# Designing a minibinder against Meiothermus RpfG

The target is the cyclic di-GMP phosphodiesterase response regulator RpfG from Meiothermus, possibly a single domain of it: MTTLNELLEEHEIWLVGLLGHTPNLRRWSVQAAQDFGLGLDFELAALYHDYGRLFVPGRPYLLPRPLTQEEQEAMKTHVVIGYRKLKKRLGKVGLDAVLYHHERWDGQGYLYGLSGQEIPLAGRVCAVLDALDAMLAERPYRPARSWVEALGELEAGSGSQFDPAVVQWALESLRPEGVCRG

The starting design is a 66-residue minibinder: MLEELKKGFEKIKKKYGENASIAEIYKIKKKYSEDYLKNTKGLTEREKKIIKFLIDVDSDIIEFLE

The site is mostly helical. Binder helices 1 and 2 face the target's N-terminal stretch, including Glu10, His11, Trp14 and Leu18. Binder helix 3 runs past the target's Leu40, Tyr48, Tyr51, Phe55 and Arg89.

All structures and outcomes here are computed, and none is measured. Each mutant is made from the running best and compared with it.

## Around the target's Trp14 and Tyr51

Is the Y26F, Y32K mutant better, worse or a tie? Better, by prediction, and it becomes the running best. Binder Phe26 keeps the tyrosine's contact with target Leu18 and adds Trp14. Binder Tyr32 only grazes the target, whereas Lys32 forms a salt bridge with its Glu10. Either mutation could account for the gain.

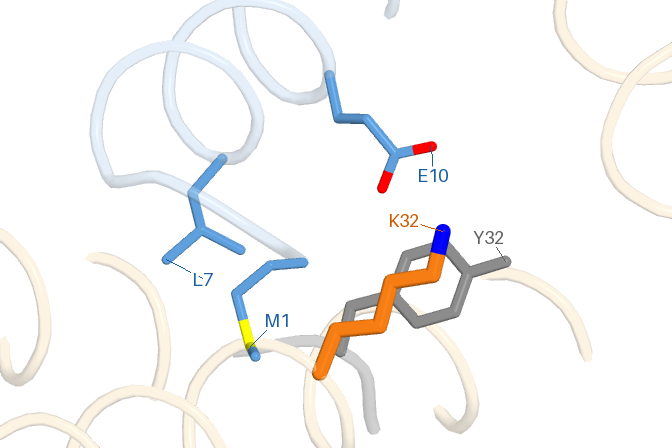
Y32K beside target Met1, Leu7 and Glu10, with the old side chain gray, the new one orange and target residues blue. Dashes in these pictures mark polar contacts in a single prediction; the discussion ignores those that don't recur across predictions.

What's the binding verdict on G8A? Favorable: binding is predicted to strengthen, and the mutation is kept. Binder Gly8 skims target Ile13 and Gly17, while Ala8 rests against target Leu62 in a shifted pose. Alanine adds nonpolar surface and generally steadies a helix, which may outweigh helix 1 losing its polar links to target Glu10.

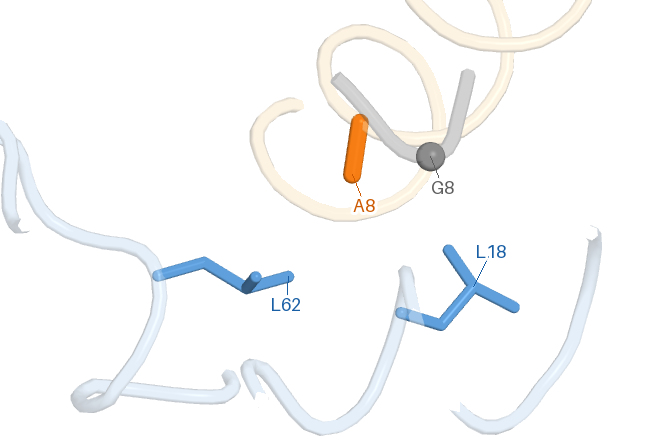
G8A near target Leu18 and Leu62, with the old binder laid onto the new pose.

Would you expect F9L with V57I to strengthen, weaken or preserve binding? Strengthen it, by this estimate, so both carry forward. Binder residue 9 still touches target Trp14 and Leu18, and residue 57 still meets His11, Tyr48 and Tyr51. Unchanged partners leave the gain unexplained, though isoleucine may fill its space more fully.

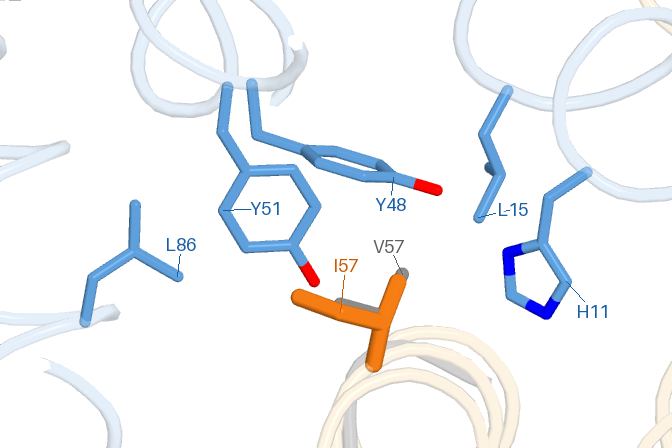
V57I among target His11, Leu15, Tyr48, Tyr51 and Leu86.

Does I12M with K49R come out better, worse or tied? A predicted tie, so the running best stands. Binder residue 12 keeps target Trp14 but trades Leu18 for Ile13. Binder Lys49 lies against target Leu40, and arginine adds Leu44, a salt bridge to Asp41 and a hydrogen bond to Arg89's backbone. Losses along helix 1 may offset these additions.

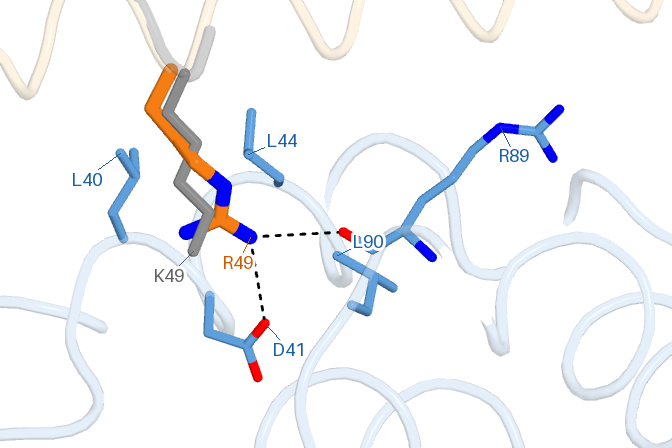
K49R with target Leu40, Asp41, Leu44, Arg89 and Leu90.

## The pocket beside the target's Tyr48

What's the verdict on K13E with F53H? Unfavorable: much weaker predicted binding. Binder Lys13 hardly reaches target Trp14, but binder Phe53 nestles among target Leu44, Tyr48, Leu86, Arg89 and Leu90. The mutant has no reliable pose to inspect. A polar histidine plausibly suits this greasy pocket poorly, although the charge reversal may contribute.

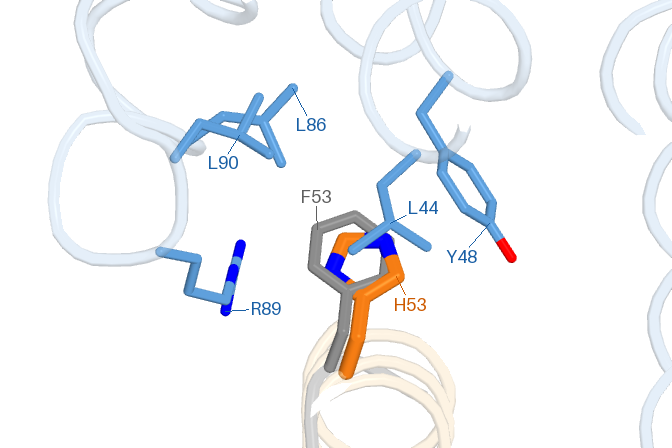
The F53H site, with target Leu44, Tyr48, Leu86, Arg89 and Leu90.

Do E47D and F53I strengthen, weaken or preserve binding? They weaken it greatly, by this estimate. Binder residue 47 still touches target Leu4. Binder Ile53 keeps target Tyr48 and Arg89 but loses the pocket's leucines, and the pose shifts. This suggests the pocket needs phenylalanine's size and shape as well as its hydrophobicity.

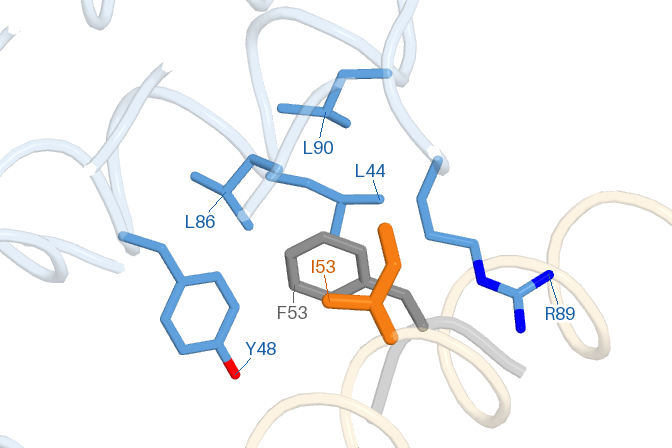
F53I among target Leu44, Tyr48, Leu86, Arg89 and Leu90.

## Along binder helices 2 and 3

Better, worse or a tie for I25D with S33L? Worse, as modelled. Binder Leu33 settles against target Leu7, which serine only brushes. Binder residue 25 stays against target Trp14, but now presents a charge to the ring, a likely cost. Binder Lys29 also loses its hydrogen bond to target His11.

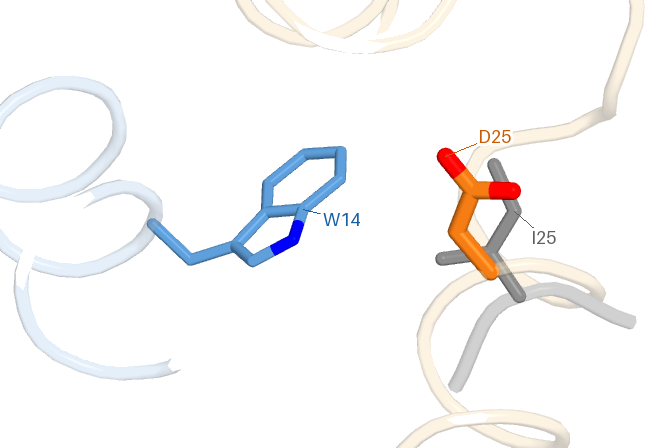
I25D beside target Trp14.

How does binding fare with D58V and I61L? Unfavorably: it is predicted to weaken. Binder Asp58 hydrogen-bonds to target His11, which valine's side chain cannot do. Binder residue 61 goes from leaning on target Tyr51 to bonding with it through the backbone and touching Leu54 and Phe55. The missing His11 bond may matter, but either mutation could be responsible.

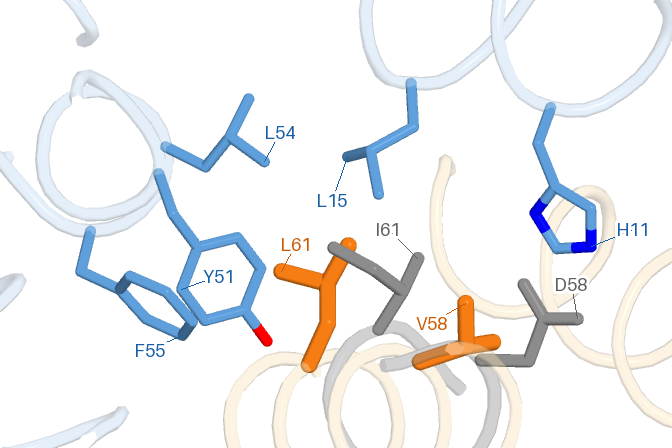
I61L and D58V with target His11, Leu15, Tyr51, Leu54 and Phe55.

What's your best estimate for I22M: stronger, weaker or unchanged binding? Weaker, by this estimate. Binder Ile22 has only glancing contact with target Trp14, and methionine has equally little with Leu18. Helix 1 loses contacts with target Ile13, Leu18 and Leu62, so the effect may be indirect.

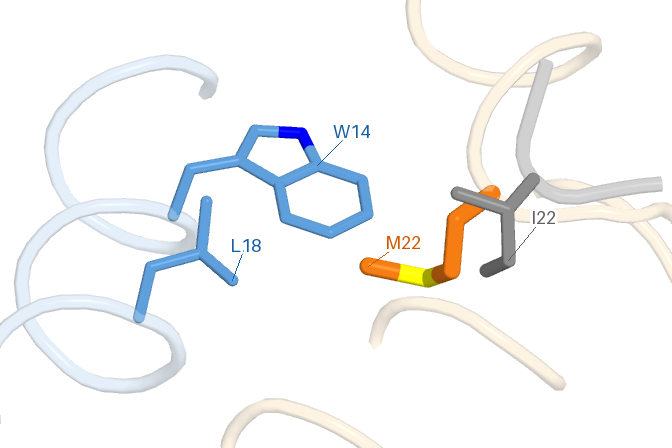
I22M near target Trp14 and Leu18.

Is the R46V, I61L mutant better, worse or a tie? Far worse, by prediction. Binder Arg46 lies along target Leu40 and pairs with Glu43, whereas short, uncharged valine scarcely reaches Leu40. Binder residue 61 keeps target Tyr51. The lost salt bridge is a likely cause, though I61L appears in this decline too.

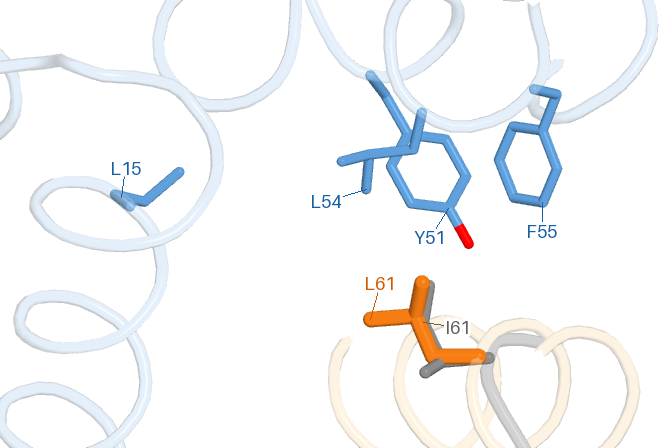
I61L with target Leu15, Tyr51, Leu54 and Phe55.

## The target's Glu10, His11 and their surroundings

What's the binding verdict on I12M with K29M? Favorable: stronger predicted binding, making this the running best. Binder residue 12 moves from target Trp14 and Leu18 to Glu10, Ile13 and Trp14. Binder residue 29 keeps Trp14 and exchanges a hydrogen bond to His11 for close contact with Glu10 and His11. Flexible, nonpolar methionines may mold well to this surface. Binder Met1 also gains target Gly20, Tyr61 and Leu62.

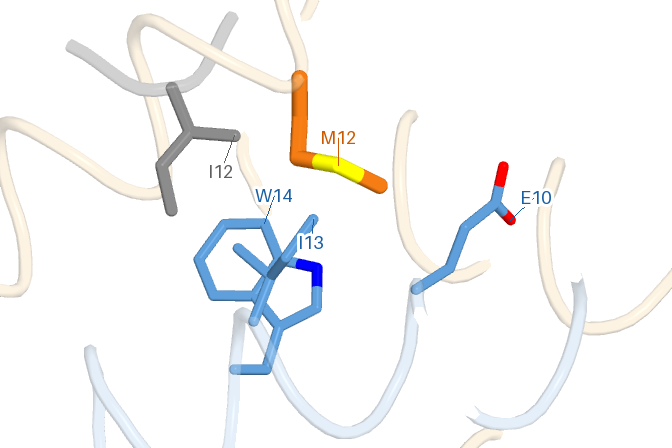
I12M with target Glu10, Ile13 and Trp14, the old binder laid onto the new pose.

Should L54N with I57D strengthen, weaken or preserve binding? Weaken it sharply, by this estimate. Binder residue 54 stays on target His11 and adds a hydrogen bond to Tyr48. Binder residue 57 stays against target Tyr48 and Tyr51 and adds hydrogen bonds to His11 and Tyr51. These bonds probably fail to repay the cost of stripping water from polar groups among the rings.

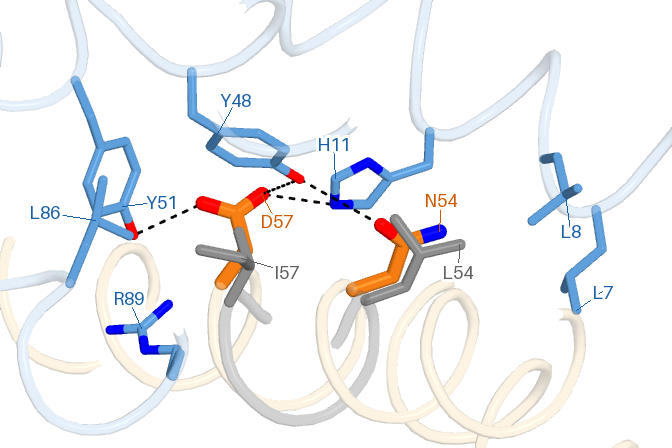
I57D and L54N with nearby target residues, including His11, Tyr48 and Tyr51.

On this new background, is I22M better, worse or a tie? Worse again, as modelled. Both binder side chains now rest on target Trp14, so local contacts don't explain it. The binder's Lys15 and Tyr16 lose contacts with target Glu6 and Glu10, respectively. Perhaps branched isoleucine holds helix 1 in place better.

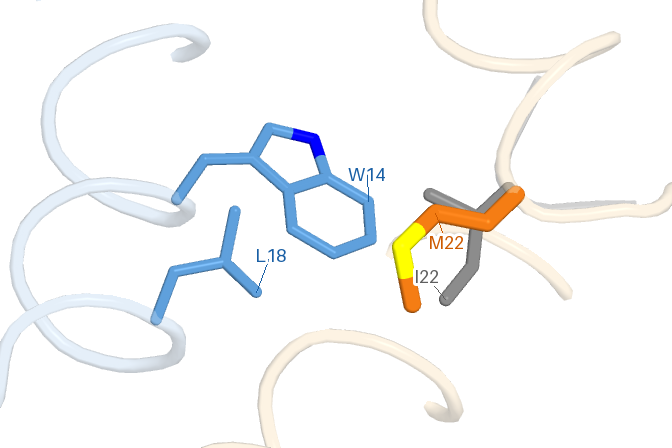
I22M beside target Trp14 and Leu18.

What's the verdict on M12F with K49R? Unfavorable: predicted binding falls steeply. Binder Phe12 keeps target Trp14 but loses Glu10 and Ile13. Binder Arg49 retains target Leu40 and again links to Asp41 and Arg89's backbone. The rigid ring is the likelier culprit, since helix 1 also loses its backbone bond to target Gly17.

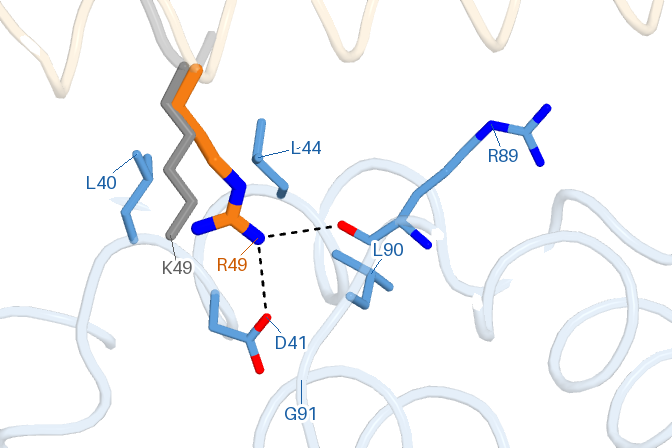
K49R with target Leu40, Asp41, Leu44, Arg89, Leu90 and Gly91.

Would F26Y with K32Y strengthen, weaken or preserve binding? Weaken it considerably, by this estimate. Binder residue 26 still contacts target Trp14 and Leu18, but residue 32 gives up salt bridges to Glu6 and Glu10 for contact with Leu7. Undoing the first mutant's changes thus supports that pair, with charge pairing the clearer explanation.

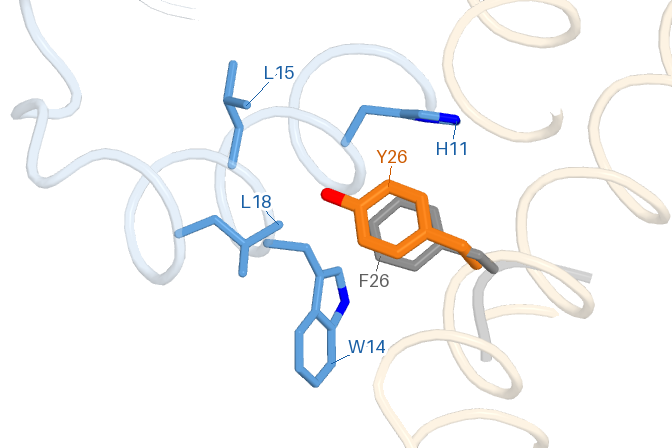
F26Y with target His11, Trp14, Leu15 and Leu18.

## The target's Phe55, Leu18 and Leu4

Is K49R with F64L better, worse or a tie? Better, by prediction, and both are kept. Binder Arg49 adds the target Asp41 salt bridge to its Leu40 contact. Binder Leu64 touches target Leu54 as well as phenylalanine's partner, Phe55, suggesting a snugger fit. K49R has now accompanied a tie, a loss and a gain, so its own contribution is uncertain.

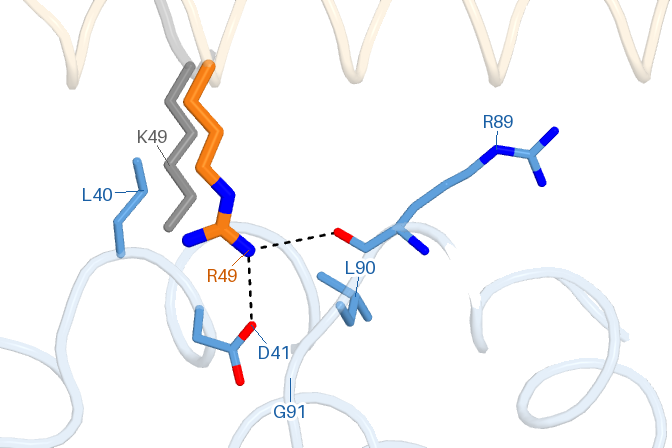
K49R with target Leu40, Asp41, Arg89, Leu90 and Gly91.

What's the binding verdict on K15A with L64A? Unfavorable: much weaker predicted binding. Binder Lys15 pairs with target Glu6 and Glu10, while alanine makes no lasting contact. Binder Ala64 keeps target Phe55 but loses Leu54. Both lost charge and lost bulk plausibly contribute.

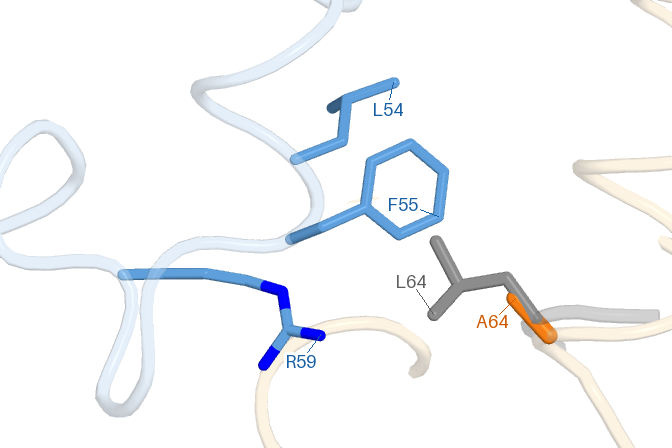
L64A with target Leu54, Phe55 and Arg59.

Do F26L and I51E strengthen, weaken or preserve binding? They weaken it greatly, by this estimate. Binder Leu26 holds target Trp14 but no longer reaches Leu18. Binder residue 51 remains on target Leu4, now setting a charge against a hydrocarbon side chain. Either mismatch could explain the drop.

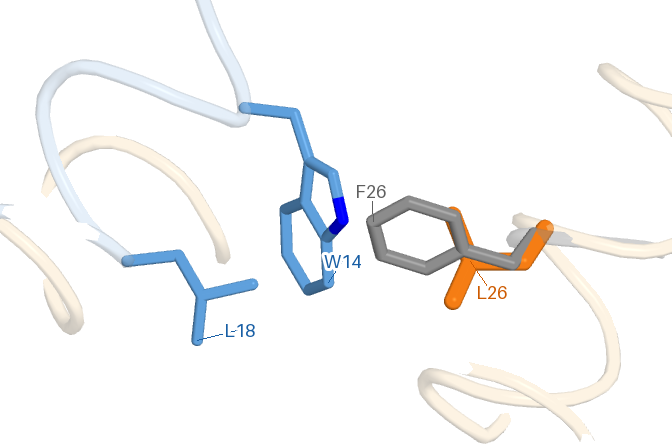
F26L beside target Trp14 and Leu18.

## The whole interface

The best design overall carries G8A, F9L, I12M, Y26F, K29M, Y32K, K49R, V57I and F64L. It is predicted to bind far better than the start, with a confidently modelled interface.

Its sequence is: MLEELKKALEKMKKKYGENASIAEIFKIMKKKSEDYLKNTKGLTEREKRIIKFLIDIDSDIIELLE

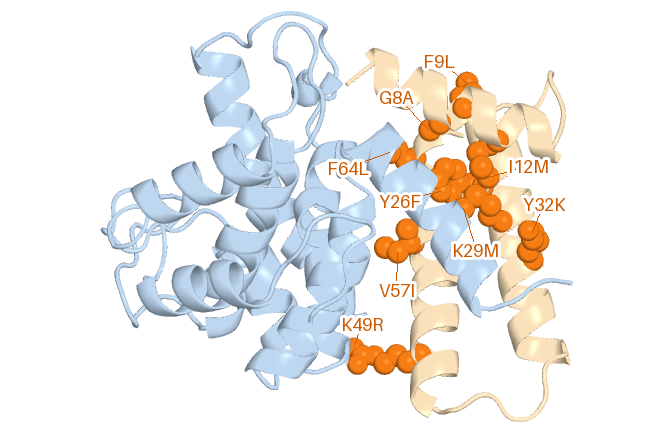
The final complex, with the target pale blue, the binder pale orange and side chains that differ from the start as orange spheres.

What does this target want from a binder? The predictions favor nonpolar cover for its Trp14, supplied by binder Ala8, Leu9, Met12, Ile22, Ile25, Phe26 and Met29. They favor positive charge toward its acidic residues: binder Lys15 and Lys32 facing Glu6 and Glu10, Arg46 facing Glu43 and, less certainly, Arg49 facing Asp41.

Along binder helix 3, they favor Phe53 in the leucine-lined pocket, with hydrophobic side chains at 51, 54, 57 and 64 and isoleucine retained at 61. Binder Asp58 supplies a hydrogen bond to target His11.

The predictions discourage methionine at binder position 22, phenylalanine at 12, smaller side chains at 26 or 53, alanine at 64, removal of the basic residues, and acids at 25, 51 or 57. Most of these preferences are inferred from paired mutations, with only G8A and I22M tested alone.